A nanobody against a bacterial tetratricopeptide repeat protein

The target was a bacterial tetratricopeptide repeat protein with this sequence: MPPLQDRYDDAMFDFSTGDYDSVIAKLKAILAEDANHFDAQLSLGMAFYRKGDYATAIVEGHKAEKLRPDEQLVHTNLSLFYLKAGDKATAEHHGLKARIASWKTAGSAPGATAADSELEMAKPVPPRTKPPEKFPDMPWKKKPPVGGASSQ

The starting nanobody was: QVQLQESGGGLVQAGGSLRLSCAASGGIFKILIEAWFRQAPGKAREFAAGIIVPYGSPDYEDSVKGRFTISRDNAKNTMYLQMNSLKPEDTAVYYCAALAKIFDEDGETSIRDDYWGKGTQVTVSS

Backbone model:
Amino acid sequence: MPPLQDRYDDAMFDFSTGDYDSVIAKLKAILAEDANHFDAQLSLGMAFYRKGDYATAIVEGHKAEKLRPDEQLVHTNLSLFYLKAGDKATAEHHGLKARIASWKTAGSAPGATAADSELEMAKPVPPRTKPPEKFPDMPWKKKPPVGGASSQ
Amino acid sequence: QVQLQESGGGLVQAGGSLRLSCAASGGIFKILIEAWFRQAPGKAREFAAGIIVPYGSPDYEDSVKGRFTISRDNAKNTMYLQMNSLKPEDTAVYYCAALAKIFDEDGETSIRDDYWGKGTQVTVSS
């Protein structure tokens, strides 16, 4: 058996050529051997998203969240998945989680650098080629926020 | 312009408690995220605790989990940090930070921007 990294790289080549059925098969095989392989779990959700299977993308994205709940990329991806699935409120929630995750990595120790672009796998996917002529409401302005989880 | 004002800092003995407040004011805005950062002498500013305001979802740095509790009074646009079981290593200037949505006068457009308070000193003596 080739090392898991080589098999992961092969799956990512297929991702780059748009062969998402092959990507899914290869990533599932990796996860069958190492259920905690974060990169494979993260990419599996994105492969389903690229196929337009947003429901499955969300399921797999939450598995990645369970592995690394504070990872910015996890929440960026879930935001995209929920947006395409039509759940704008949950997409916004994960967008905000991605922002707070970025704050958790900034300035935590002397000498830490802010300019670091080593993570480029998740990319913001342009949502549409043409936005609506006029945006509708501001849902957060017209509807009160849901009650706080900790209020008692 | 949104303005953030911290209060509640001071001197306390190890094992004691303090409650910090951060009041937000100025203009027409909606806060999306609020957080406490802290900066110990000679160290970089670091995240301590935050909350996603519309959903009430708190988040904590590992070193303060179980000891610090973040909460909000949304009617007053005021965030609180309850700090219990304080240790000398909690000594720092504590800053309030917010990501806020700022609306124009018509309410049709908005921008998102970050805002910072001036900080409040917390000193924990041994």

The site lay mainly on a helical stretch of the target, where L96, I100 and W103 sat among the more polar E92, H93, K97, R99 and K104. Numbering runs sequentially along each chain, not by an antibody scheme. Every structure and every statement about binding here came from computation, not measurement.

At the start, the binder's L32, I33, A35, F37, F47, I52 and L99 covered the site's hydrophobic residues. Its Y55 lay against target H93, while its D59, R112 and D114 formed salt bridges with target K104, E92 and R99, respectively. Each variant was compared with the parent sequence, meaning the best design up to that point.

The first variant, I52V with G56L in CDR2, was predicted to bind more weakly. I52 had rested against target L96 and K97, whereas G56 had no stable partner. Valine may have shortened a useful contact, but the variant could not be placed reliably on the target.

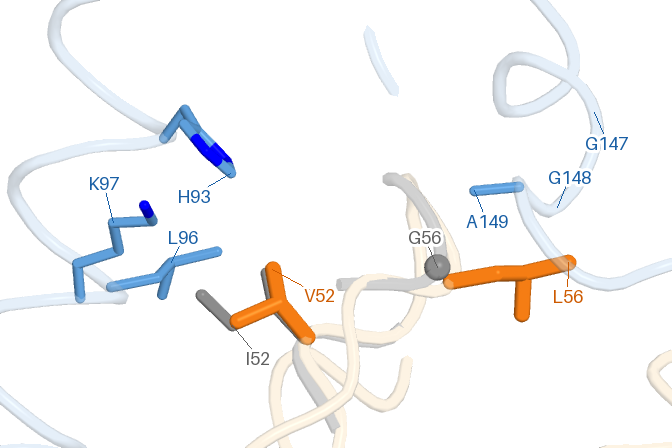
I52V and G56L on the parent's pose near target H93, L96 and K97, with old side chains gray, new ones orange and target residues blue. Only one of the repeated predictions is pictured each time, with dashes for its possible hydrogen bonds; the text follows the consensus of the predictions, so the two can differ.

With G50E in CDR2 and L99V in CDR3, predicted affinity fell sharply. G50 had grazed target I100, and L99 had leaned on target R99 and W103. No dependable pose emerged, so a charge crowded against I100 and a loss of leucine's reach remained only possible causes.

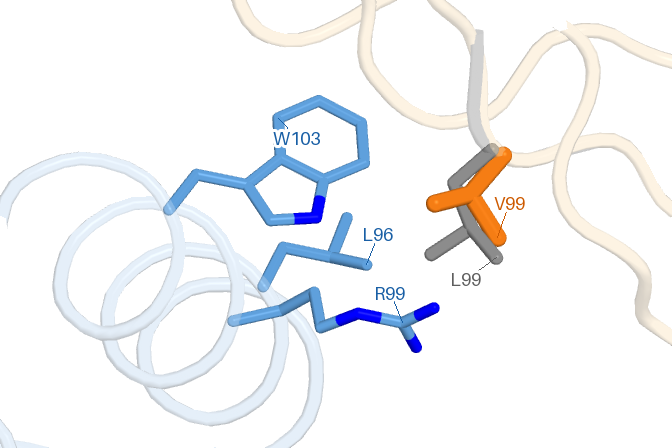
L99V on the parent's pose, beside target L96, R99 and W103.

S57T in CDR2 and D114E in CDR3 raised predicted affinity. Serine had only brushed target H93, but threonine hydrogen-bonded to it. Position 114 traded its salt bridge with target R99 for a hydrogen bond and close contact with W103. As the pose shifted, binder I52 also reached H93, and the backbone of binder Y60 hydrogen-bonded to target K104. Either replacement could have helped, and both entered the parent sequence.

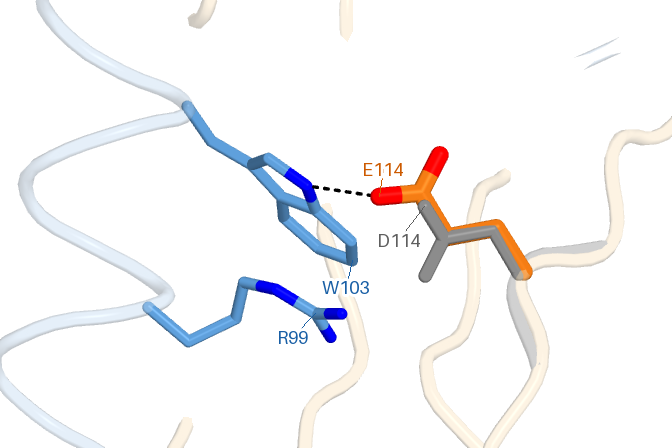
D114E in the variant's pose, with target R99 and W103.

The variant carrying I52K and, in CDR3, R112Y was predicted to bind far more weakly. It put a charge where isoleucine had met target H93, L96 and K97, and removed the arginine paired with target E92. Both were plausible costs, though the new contacts could not be modelled with confidence.

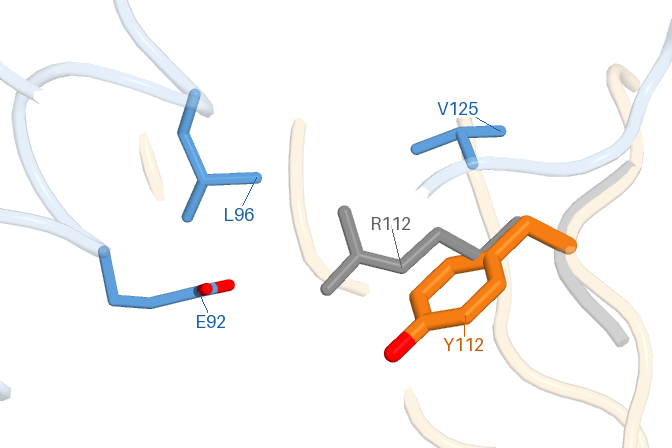
R112Y on the parent's pose, near target E92, L96 and V125.

Predicted affinity fell with Y55F in CDR2 and L99K. Tyrosine had hydrogen-bonded to the backbone of target A89 and touched H93 and L96, while phenylalanine held no lasting contact. Lysine gave up leucine's packing and sat near the likewise positive target R99. Repulsion may have driven the accompanying shift, in which binder T57 and Y60 lost their hydrogen bonds.

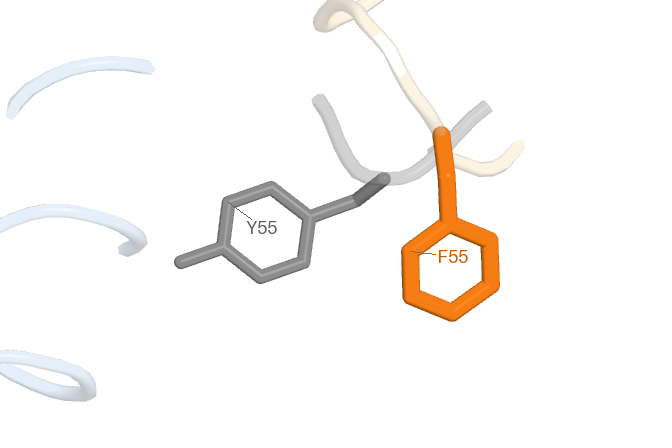
Y55F in the variant's pose, with no target residue close enough to draw.

Pairing I52Y with A98E in CDR3 lowered predicted affinity greatly. A bulky ring replaced the isoleucine beside target H93, L96 and K97, and an acid replaced an alanine at the edge of target W103. Crowding or a buried charge might have been responsible, but there was no trustworthy pose to check.

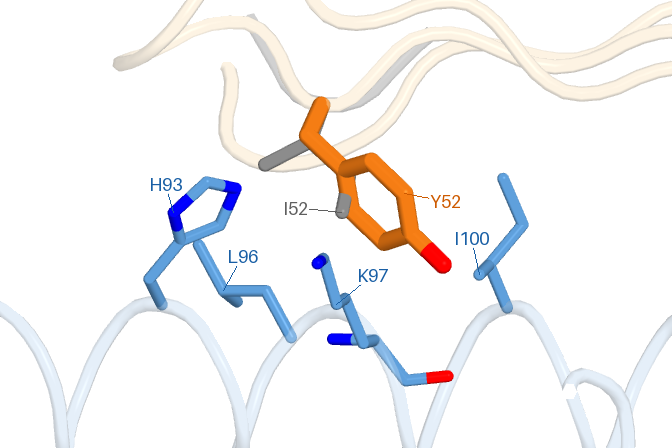
I52Y on the parent's pose, among target H93, L96, K97 and I100.

D106T and R112L, both in CDR3, left predicted affinity about the same. Position 106 had no regular partner before or after. Leucine lost the salt bridge to target E92, and the binder took a different pose, suggesting that this bridge was dispensable. The parent sequence was kept.

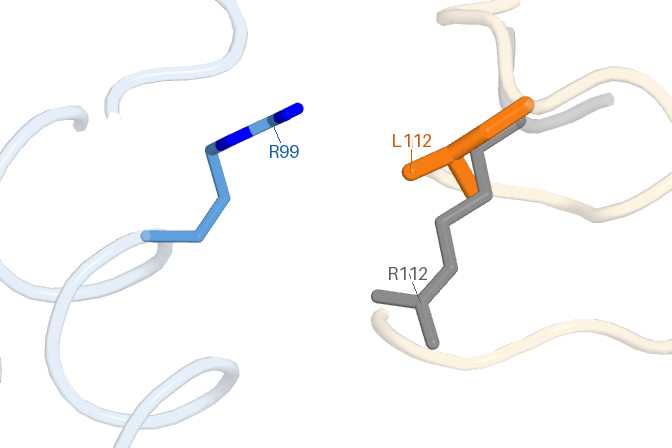
R112L in the variant's pose, with target R99.

A variant with I33W in CDR1 and I52M was predicted to bind much more weakly. I33 had nestled among target L96, R99, I100 and W103, with I52 also meeting L96. Tryptophan was probably too large for so central a position, although the variant's placement was uncertain and methionine may have contributed.

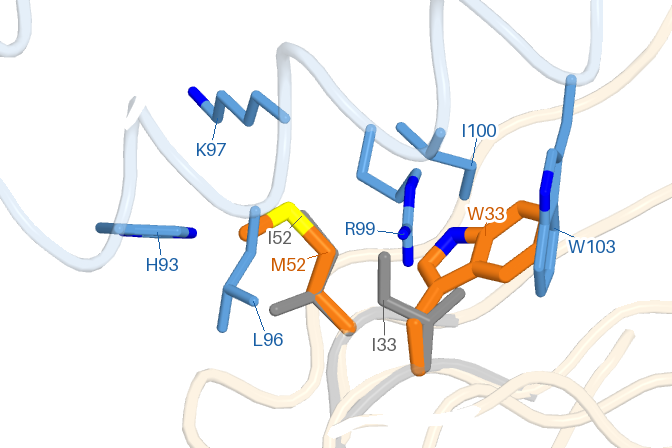
I33W and I52M on the parent's pose, with target H93, L96, K97, R99, I100 and W103.

When I52M came with R112I, predicted affinity fell. Methionine kept target L96 and K97 but lost H93, and I112 merely skimmed the target's terminal S151 and Q152 instead of pairing with E92. The pose shifted, and hydrogen bonds from binder Y55, T57 and Y60 disappeared. Because losing R112 had been tolerated earlier, methionine seemed the likelier cause.

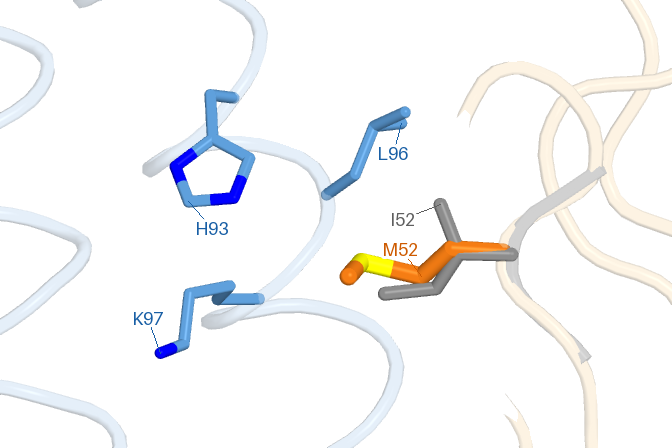
I52M in the variant's pose, beside target H93, L96 and K97.

The adjacent CDR2 replacements I51E and I52K brought a steep fall in predicted affinity. I51 had lightly touched target I100, and I52 had lain across H93, L96 and K97. No reliable pose was found, but charged side chains presumably suited this hydrophobic stretch of the binder poorly.

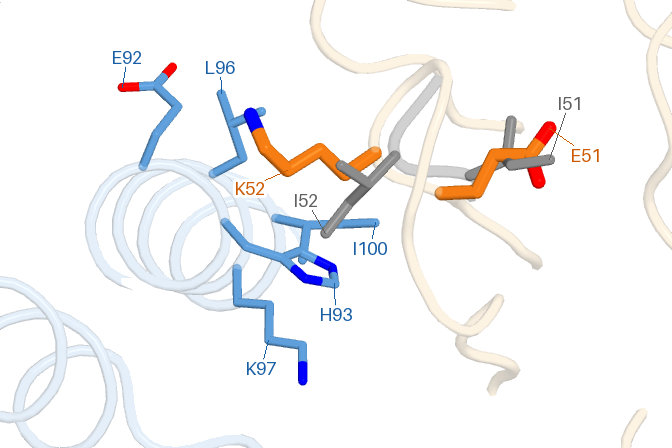
I51E and I52K on the parent's pose, near target H93, L96, K97 and I100.

With I28N in CDR1 and Y55F, the nanobody was predicted to bind more tightly. Neither residue at position 28 engaged the target steadily. In a different pose, F55 stayed against target H93 but lacked tyrosine's contact with L96 and its hydrogen bond to A89. These contacts did not explain the gain, though the result pointed to L99K as the likelier problem in the earlier Y55F variant. I28N and Y55F both joined the parent sequence.

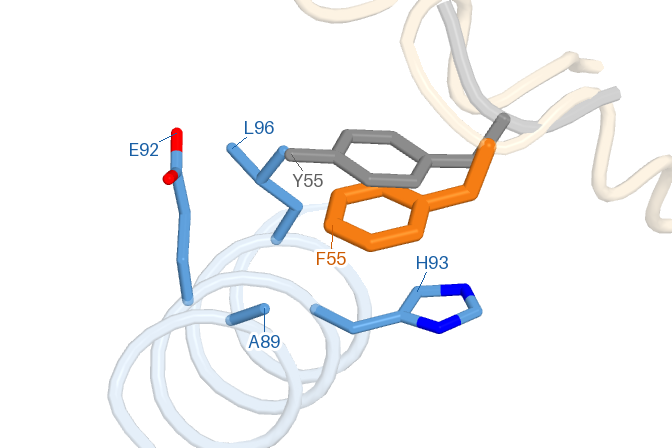
Y55F with target A89, E92, H93 and L96.

I52L together with T109I in CDR3 reduced predicted affinity. Leucine retained target L96, K97 and I100 but missed H93, while position 109 had no consistent contact in either form. The shifted pose brought binder P54 and F55 onto target L96, and binder E114 onto target P110, evidently without compensating. Isoleucine's branching, and not just its hydrophobicity, appeared to matter.

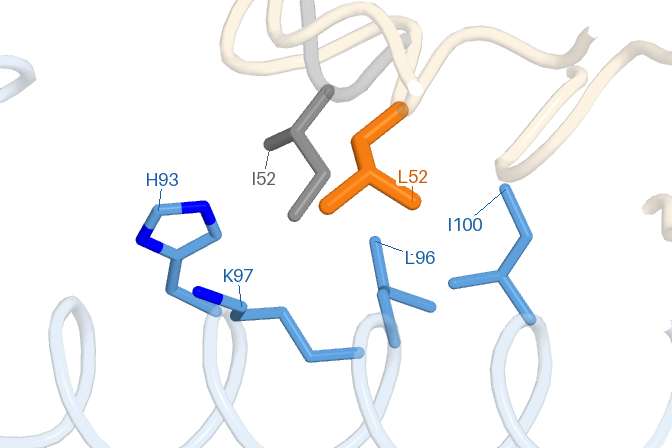
I52L with target H93, L96, K97 and I100.

Predicted affinity dropped a long way with I52R and L99E. In a changed pose, E99 formed a salt bridge with target R99 and still touched W103, but R52 left isoleucine's patch around target L96 and lay against E92. The new charge pair apparently could not make up for the lost hydrophobic fit.

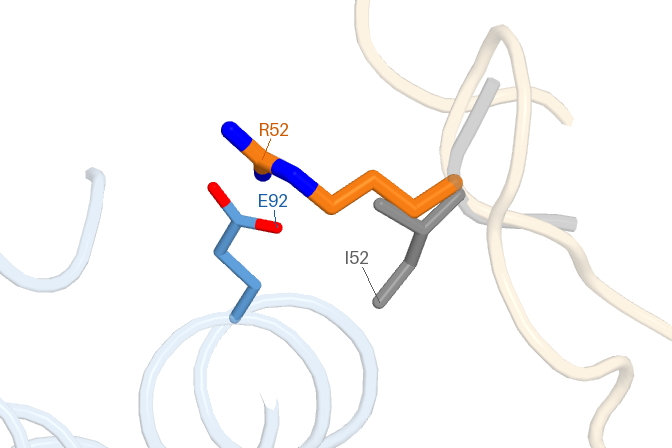
I52R in the variant's pose, beside target E92.

The CDR3 replacements A98Y and D113W gave a variant predicted to bind more weakly. Tyrosine lost alanine's faint contact with target W103. D113 had only grazed target K143, whereas tryptophan settled against target R128 and P132 in a different pose. Contact outside the main site may have come at the expense of the fit within it.

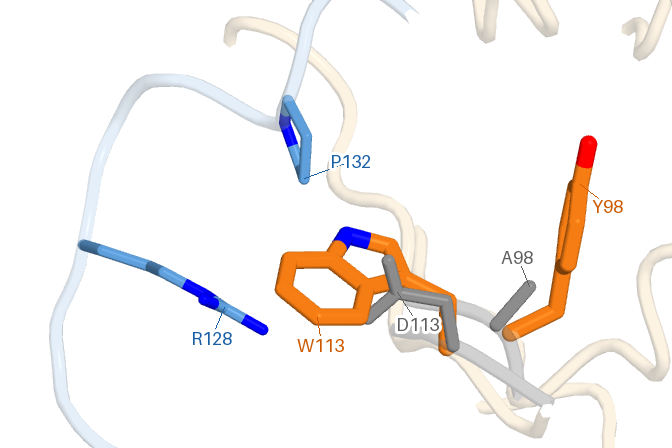
A98Y and D113W in the variant's pose, with target R128 and P132.

Predicted affinity rose with P54K in CDR2 and E114L. Proline had lacked a steady partner, while lysine formed a salt bridge with target E92. Leucine gave up glutamate's salt bridge to target R99, present in this parent, and its hydrogen bond to W103, but kept a nonpolar contact with that ring. The pose shifted, drawing binder T57 against target H93 and binder D62 near the like-charged target D70, while binder A35 left W103 and binder R112 left E92. The new charge pair, the hydrophobic leucine or both may have helped, and both replacements were kept.

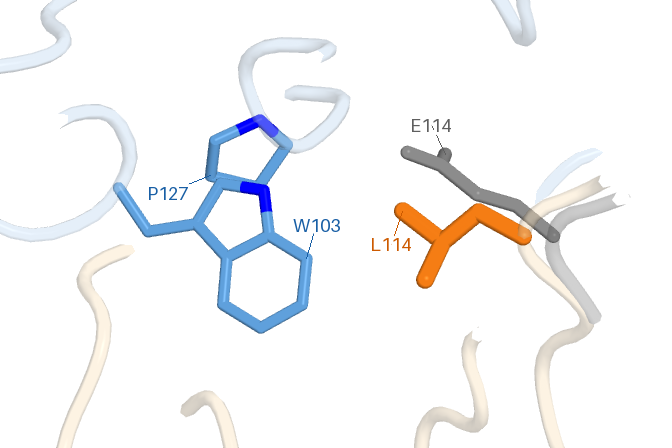
E114L in the variant's pose, with target W103 and P127.

The best design thus carried I28N, P54K, Y55F, S57T and D114L, the last by way of glutamate. It was predicted to bind far more tightly than the start, with a confidently modelled interface. Its sequence was: QVQLQESGGGLVQAGGSLRLSCAASGGNFKILIEAWFRQAPGKAREFAAGIIVKFGTPDYEDSVKGRFTISRDNAKNTMYLQMNSLKPEDTAVYYCAALAKIFDEDGETSIRDLYWGKGTQVTVSS

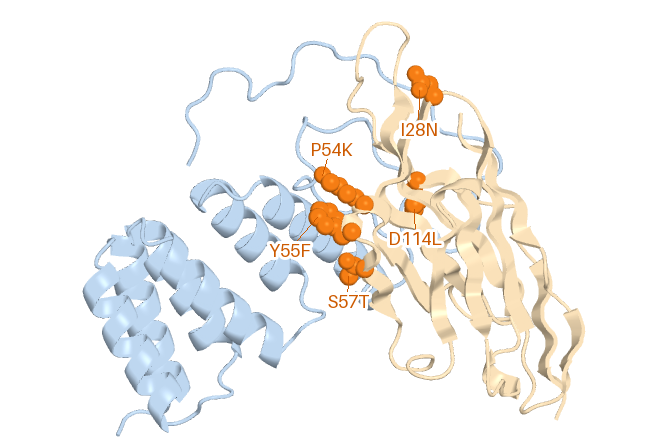
The final complex, with the target pale blue, the binder pale orange and side chains that differ from the start as orange spheres.

Overall, the predictions favored a closely fitted hydrophobic surface over target L96, R99, I100 and W103, supplied by binder L32, I33, F37, F47, I52, L99 and L114. Around it they favored an aromatic residue at 55 and a small hydrogen-bonding residue at 57, both facing target H93. Complementary charges lined the rim, with binder K54 at target E92, binder D59 at target K104, and binder R112, seemingly dispensable earlier, at target D116 and E120.

The predictions argued most consistently for keeping isoleucine at 52, since every variant that changed it fared worse, although each carried a second replacement. With the same caution, they argued against added bulk at 33 or 98, charges at 50, 51 or 98, and a shorter or charged side chain at 99.